Designing a minibinder against ThiS

The target was the sulfur carrier protein ThiS from Leuconostoc.

Target sequence: MLKINGSVENQYVGKTIAQLLNDKNAALENIVVEHNGKILQRERFVDTFIHNDDQIEIISFVGGG

Starting minibinder sequence: SREEREERRLETLRKMYEVLKVMAQDYPGEFAKDLEEIKELLEKGRKALKKRRKKLMKLIKKMRKRAVDNKEYQFIFDLFERNLRALAQ

Co-folded model of the target and the binder:
């Protein structure tokens, strides 16, 4: 099962990290992506494919106002 | 309230500490004491952290120098410093 932020989201298997972030409407300037235990370089978002059993953490650092 | 904003900033900094732990896996054994010190400072609460802000900045500067060639880690350090500065306001 593909897990994103602790939830099963198998619909993203076969997509790229960039496609996932776009679908989630992520504010890229305030996020970091951890892919299978490693921090993913943002230059690799467009060419990193999501596989079955992957664990992805989209970590948002938006502070209060 | 200011207290609520400061607690959210502290919570954000604690989340960023967990990211620093992941980053440190690329530098085995090099930041163990630094990470433990950051953890202790973040556990003491917002008032203590505000008094120790410069010490925390120095710990981040050390990590920044070691990871100078990693653009994603520099971005993480920038976010940490920004949130730490906002807490001191």
């Amino acid at each position: 099962m593909l897990k994103i932020n602790g939830s099963v989201e198998n619909q993203y298997v076969g997509k790229t990290i960039a496609q996932l972030l776009n679908d989630k409407n992520a504010a890229l300037e305030n996020i970091v992506v951890e892919h299978n235990g490693k921090i993913l370089q943002r230059e690799r978002f467009v060419d990193t494919f999501i596989h079955n059993d992957d664990q992805i953490e989209i970590i948002s650092f938006v502070g209060g106002g | 309230s200011r207290e609520e904003r400061e607690e959210r900033r502290l919570e954000t900094l604690r989340k960023m500490y967990e990211v620093l732990k992941v980053m440190a896996q690329d530098y085995p054994g090099e930041f163990a004491k630094d990470l433990e010190e950051i953890k202790e400072l973040l556990e003491k609460g917002r008032k203590a952290l505000k008094k120790r802000r410069k010490k925390l900045m120095k710990l981040i500067k050390k990590m920044r120098k070691r990871a100078v060639d990693n653009k994603e880690y520099q971005f993480i350090f920038d976010l940490f410093e920004r949130n730490l500065r906002a807490l001191a306001q």

All structures and effects on binding were computed by a model, and none was measured.

The first mutant carried M16->I in helix 1 of the binder, and the prediction was that binding went up from the starting design. Methionine had rested against the target's F61, and isoleucine did the same, while the binder's E72 picked up a contact with the target's I39. Since the partner at position 16 was unchanged, the gain may have come from fit: isoleucine is branched and less flexible, so it gives up less freedom when it settles against a ring. This mutant became the template, the best design so far and the basis for further edits.

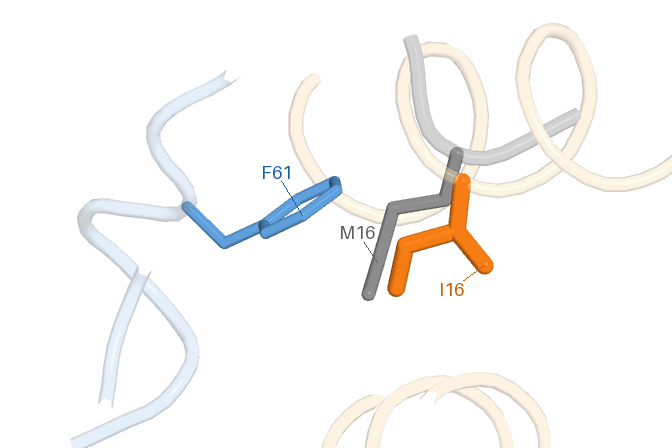
M16->I is shown beside the target's F61, with the old side chain in gray, the new one in orange and target residues in blue. Only one of the repeated predictions is pictured each time, with dashes for its possible hydrogen bonds; only those that persist from model to model count as bonds in the text.

The predicted interaction between the target and the V22->N mutant suffered. In helix 1, valine had lain against the target's E34 and I39. Asparagine kept I39, let go of E34 and made a hydrogen bond to the backbone of the target's G37. An amide must shed water to enter an interface, and the new bond probably did not repay that cost and the loss of valine's nonpolar surface. The template kept V22.

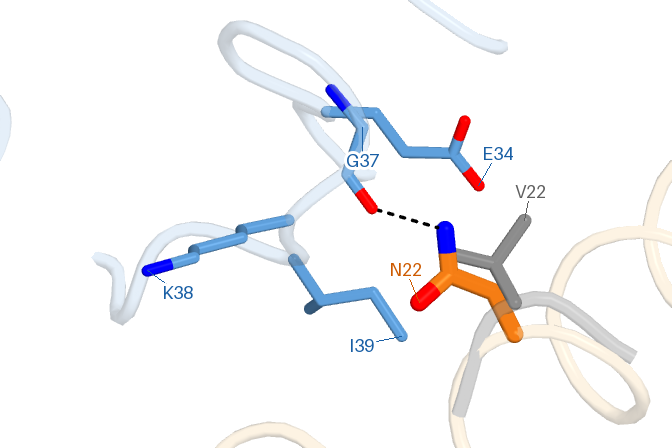
V22->N is shown with the target's E34, G37, K38 and I39.

L56->F was a large loss for predicted binding. Position 56 lay in helix 3, where neither leucine nor phenylalanine made lasting contact with the target. Elsewhere, the binder's K71 gained a salt bridge to the target's E43, and the binder's E72 came away from the target's I39. These small changes did not explain so large a drop. The edit was discarded.

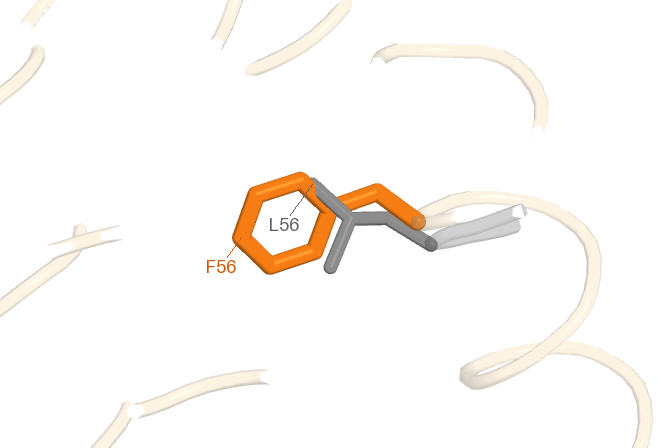
L56->F is shown with no target residue near enough to draw.

Modelled binding with V19->F worsened sharply. This helix 1 valine had sat against the target's I39, I59 and F61, all nonpolar. Phenylalanine spread over the target's V32, E34, I39, E57 and I59 but left F61. Meanwhile the binder's K15 lost its hold on the target's S60 and F61, and the binder's D26 lost its salt bridge to the target's K38. The ring was probably too bulky here, reaching more residues at the expense of its neighbors. V19 stayed.

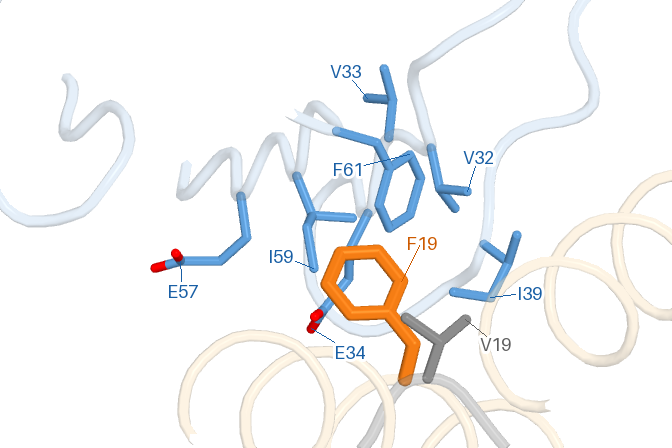
V19->F is shown among the target's V32, E34, I39, E57, I59 and F61.

Next came Y73->A, and the resulting mutant was predicted to bind about as tightly as the template. The tyrosine, in helix 4, had leaned on the target's I39. Alanine made no stable contact, and the binder's I76 also parted from the target's V32. The ring apparently contributed little, a reminder that a residue can touch the target without being needed. With nothing gained, the template kept Y73.

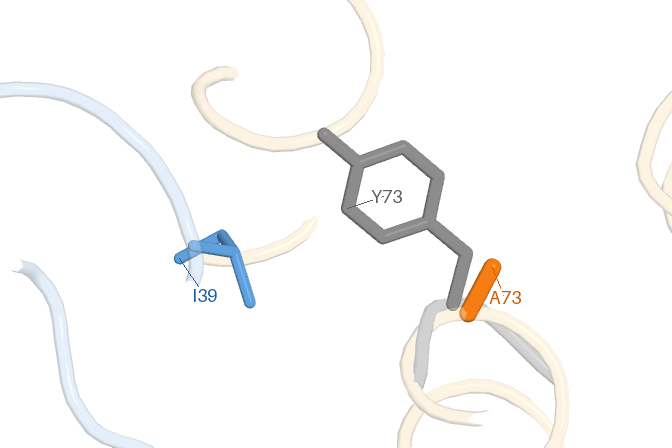
Y73->A is shown next to the target's I39.

For E18->R, the computed call was that binding went up. Glutamate at this helix 1 position had no settled partner on the target. Arginine formed salt bridges with the target's E34 and E57 and lay along E57 and I59. Reversing the charge probably turned an unfavorable approach to an acidic patch into an attraction. The binder also shifted: its V19, L79 and F80 gained contacts with the target's V32, N30 and F61, respectively, while the losses included the salt bridge from its D26 to the target's K38. R18 joined I16 in the template.

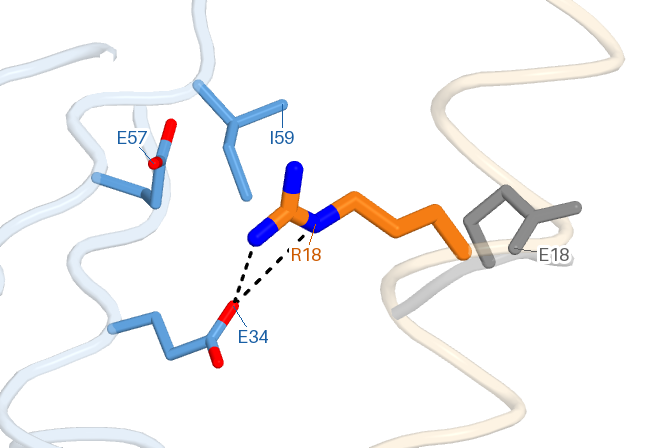
E18->R is shown with the target's E34, E57 and I59.

L56->F was then tried on the new template, and the predicted interaction with the target was essentially unaffected. Again neither side chain engaged the target from helix 3, and the only new contact was between the binder's V22 and the target's K38. The contacts did not reveal why the same edit had been so costly earlier, but the pair of results suggested that an outcome need not transfer between templates. L56 was retained.

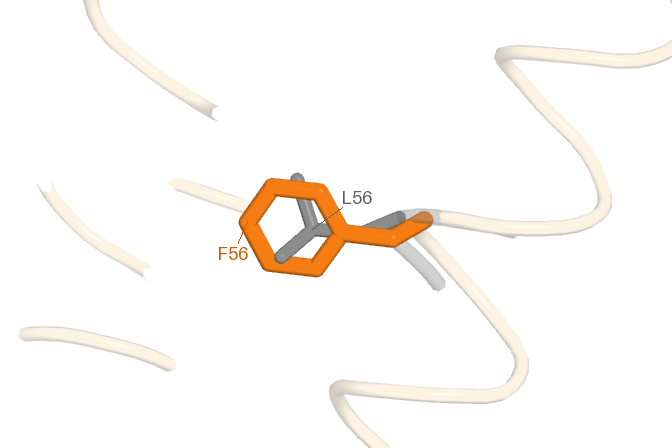
L56->F is shown in close-up, with the target too distant for any of its residues to appear.

F80->Y was a heavy loss for computed binding. From helix 4, both rings touched the target's V32 and F61. With tyrosine, however, the binder's V19 lost the target's V32 and the binder's L79 lost the target's F61, although the binder's T12 now reached F61. Tyrosine differs only by a hydroxyl, which was probably hard to accommodate on this nonpolar patch and disturbed the packing around it. The template kept F80.

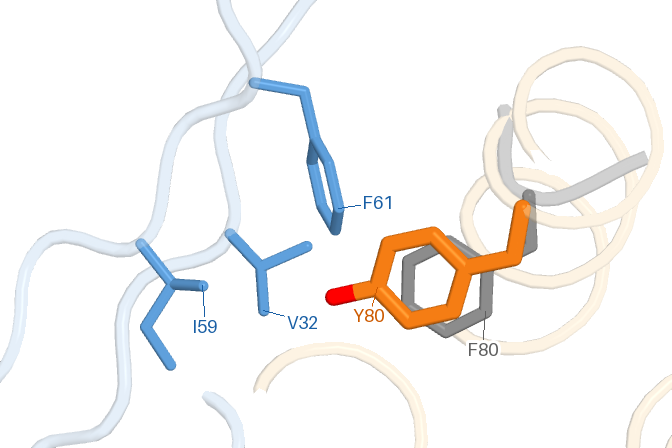
F80->Y is shown against the target's V32, I59 and F61.

Predicted binding with K15->R held about level. The helix 1 lysine had stretched across the target's I59 and F61 and donated a hydrogen bond to the backbone of S60 between them, and arginine reproduced all of this. Both residues offer a run of carbons ending in a positively charged donor, which seemed to be enough here. The edit was not carried forward.

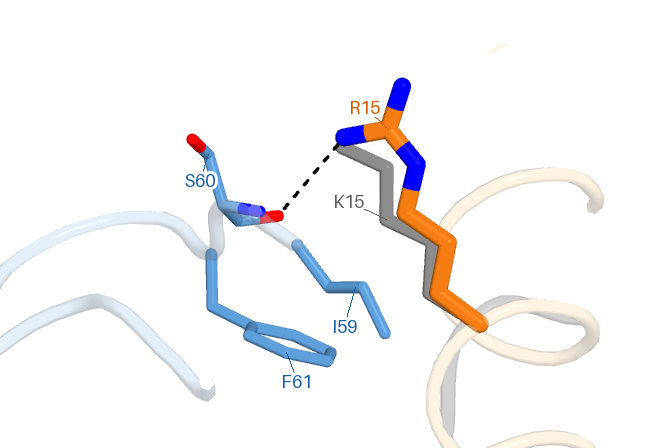
K15->R is shown alongside the target's I59, S60 and F61.

The next edit was E72->F, and the mutant was predicted to bind far more loosely than the template. In helix 4, glutamate had nestled against the target's Q41 and R42, making both a salt bridge with R42 and a hydrogen bond to its backbone. Phenylalanine gave up R42 and lay against the target's V32, I39 and Q41. The binder's Y73 and F75 also lost the target's I39 and E29, respectively. Nonpolar packing apparently could not replace the polar anchor, even though the glutamate had been near the like charge of the target's E43. E72 stayed.

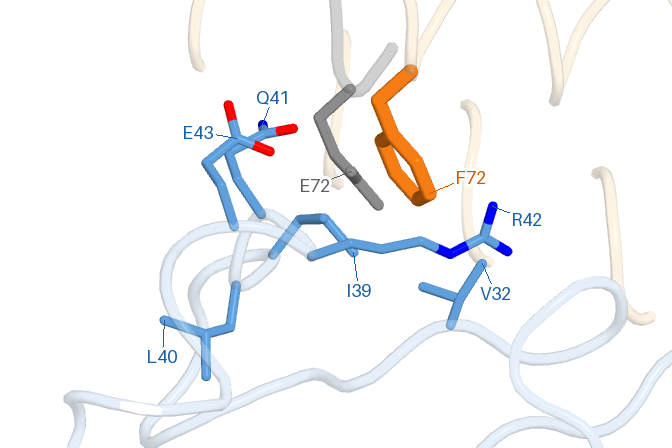
E72->F is shown with the target's V32, I39, Q41, R42 and E43.

The prediction for F75->W was that binding went down. Phenylalanine in helix 4 had rested on the target's E29 and R42, and tryptophan kept both partners, while the binder's V22 gained the target's K38. The larger ring may have fitted less comfortably against those side chains, but the contacts gave no clear reason for the loss. The template kept F75.

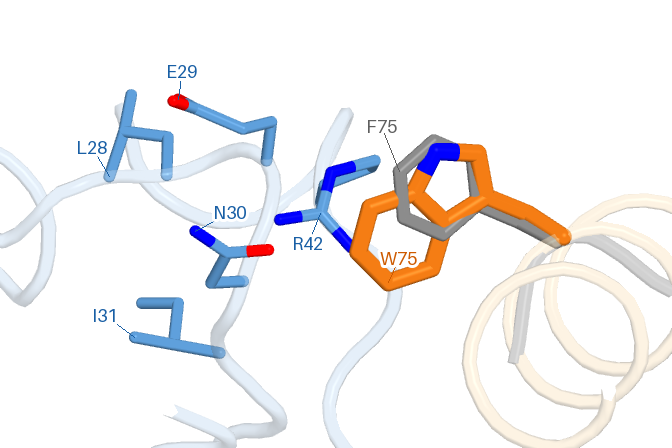
F75->W is shown near the target's L28, E29, N30, I31 and R42.

The modelled interaction between the target and the I16->H mutant suffered badly. Histidine still met the target's F61 from helix 1, but the binder's R18 lost its salt bridge and packing with the target's E57, and the binder's V19 left the target's V32. New hydrogen bonds from the binder's N70 and E72 to the target's Q41 did not compensate. Methionine, isoleucine and histidine had all reached F61, so the likely distinction was that a compact nonpolar side chain seated the helix best. I16 remained.

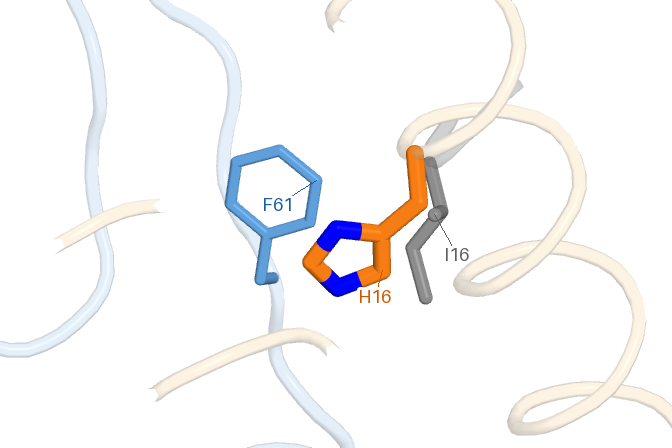
I16->H is shown beside the target's F61.

L79->S was a loss for predicted binding. The helix 4 leucine had touched the target's N30 and F61, whereas serine had no consistent partner. Being short and polar, it probably left uncovered a part of the F61 ring that leucine had shielded from water. The edit was dropped.

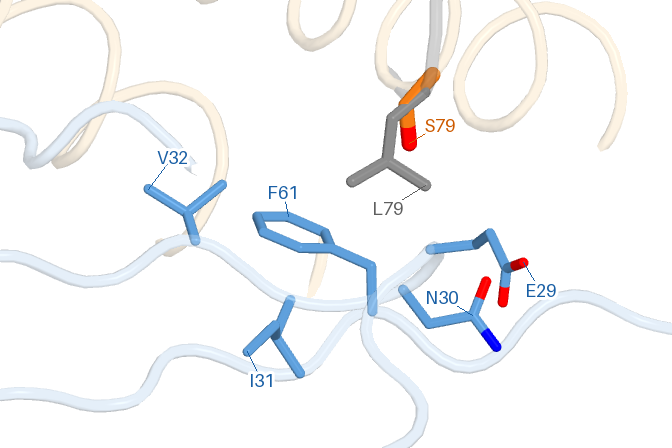
L79->S is shown with the target's E29, N30, I31, V32 and F61.

Computed binding with V22->M worsened greatly. Methionine kept valine's contact with the target's I39 and extended to the target's E34. One turn away in helix 1, the binder's R18 lost its salt bridge to the target's E57 and its packing against E57 and I59. The longer side chain may have crowded the arginine. Together with the asparagine result, this suggested that position 22 was best both small and nonpolar, and the template kept valine.

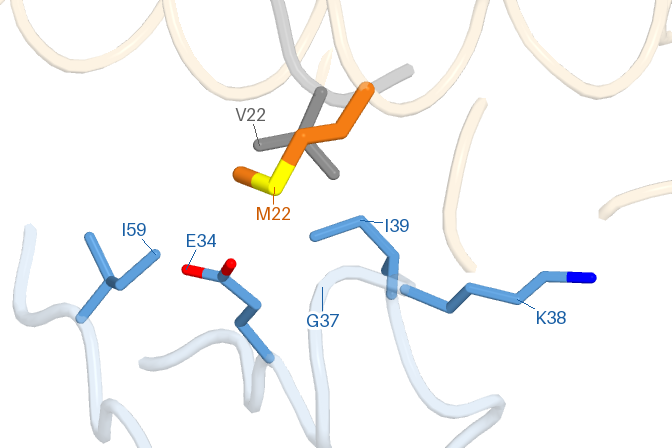
V22->M is shown among the target's E34, G37, K38, I39 and I59.

R82->V was evaluated next, and the result was expected to be a much looser binder than the template. This helix 4 arginine had only grazed the target's E29, and valine merely brushed the target's G64 and G65. Yet the binder shifted, and its F75 lost the target's E29 and R42, while helix 1 traded the target's V32 for contacts with K38 and I39. Arginine may have helped orient helix 4, though its own faint contact did not account for the size of the loss. R82 was kept.

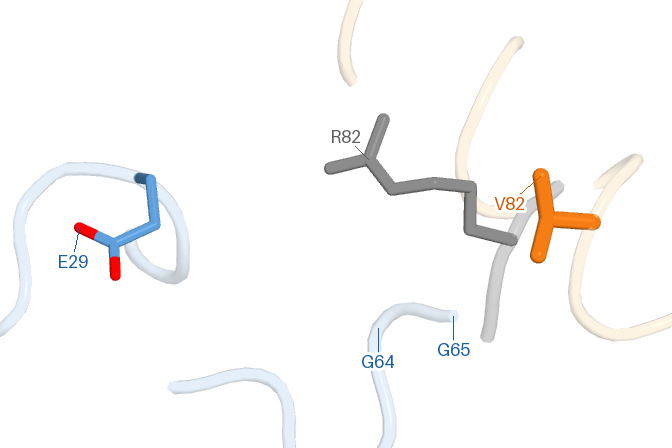
R82->V is shown with the target's E29, G64 and G65.

For N83->I, the model's call was that binding went far down. Asparagine in helix 4 had touched the target's F61 and made a hydrogen bond to the backbone of the target's V62. Isoleucine held neither, and the binder moved, with its V19 leaving the target's V32 and I59 and its F75 leaving the target's E29. The amide probably fixed the position of the helix through a directional bond that a hydrocarbon side chain cannot make. The template kept N83.

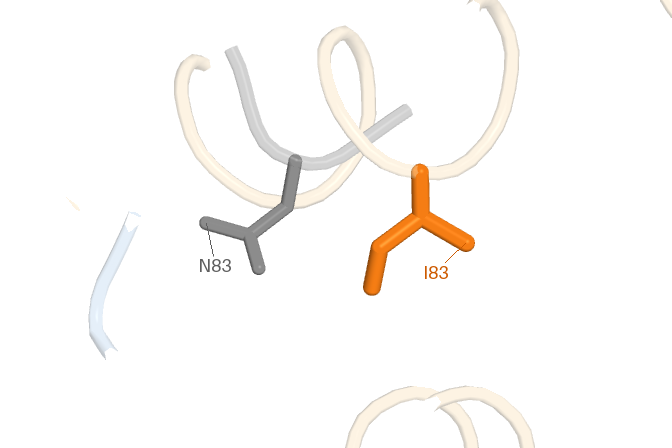
N83->I is shown with the old binder laid onto the new pose and no target residue close enough to draw.

The predicted interaction between the target and the L79->M mutant was largely unaffected. Methionine preserved leucine's contacts from helix 4 to the target's N30 and F61 and added the target's I31 and V32. Set beside the serine result, this suggested that position 79 needed a nonpolar side chain long enough to reach the target, and that further reach brought little. L79 stayed.

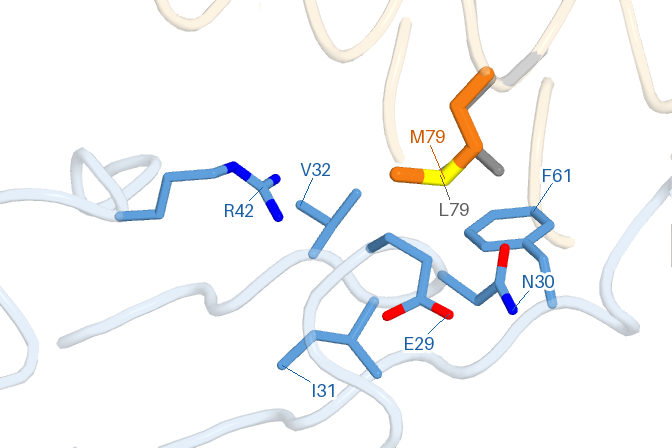
L79->M is shown with the target's N30, I31, V32 and F61.

E72->S was a large loss for modelled binding. From helix 4, serine made hydrogen bonds to the backbone of the target's L40 and R42, but it lacked glutamate's salt bridge to R42 and its packing against the target's Q41 and R42. A large nonpolar residue and a small polar one had now both fared poorly here, which pointed to the charged side chain lying against R42 as the important feature. The edit was not kept.

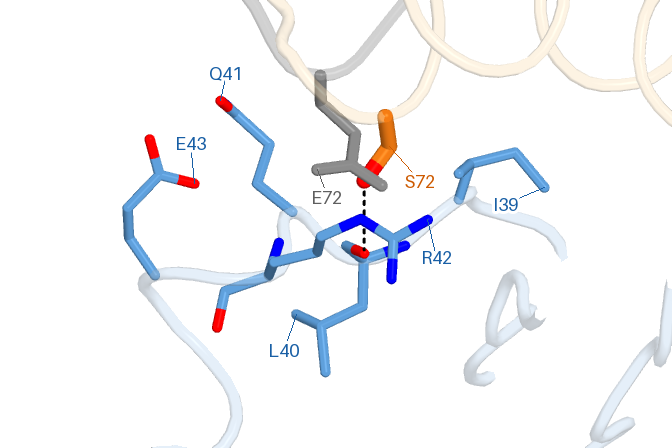
E72->S is shown beside the target's I39, L40, Q41, R42 and E43.

The best design overall carried M16->I and E18->R. It was predicted to bind far better than the starting design, and its interface was modelled with confidence.

Final sequence: SREEREERRLETLRKIYRVLKVMAQDYPGEFAKDLEEIKELLEKGRKALKKRRKKLMKLIKKMRKRAVDNKEYQFIFDLFERNLRALAQ

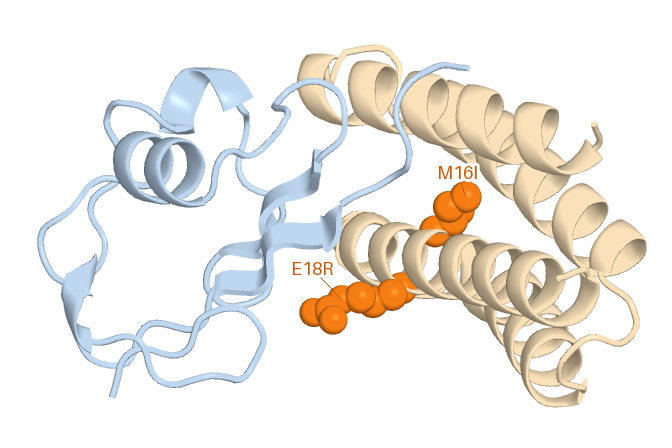
The whole final complex is shown with the target in pale blue, the binder in pale orange and the side chains from M16->I and E18->R as orange spheres.

The predictions favored a binder whose helices 1 and 4 covered the target's nonpolar V32, I39, I59 and F61 with closely sized side chains. On the binder, that meant isoleucine at 16, valine at 19 and 22, leucine or methionine at 79 and phenylalanine at 80. Phenylalanine was also preferred at 75, against the target's E29 and R42, whereas the ring at 73 appeared dispensable.

Around that patch, the predictions favored matched polar partners on the binder: arginine at 18 for the target's E34 and E57, glutamate at 72 for the target's R42, lysine or arginine at 15 for the target's S60 backbone, and asparagine at 83 for the target's V62 backbone. They also favored keeping the binder's R82 despite its slight contact. The changes to avoid, by these predictions, were extra bulk at binder positions 19, 22 and 75, polar groups at 16, 22, 79 and 80, and removal of the polar anchors at 72 and 83.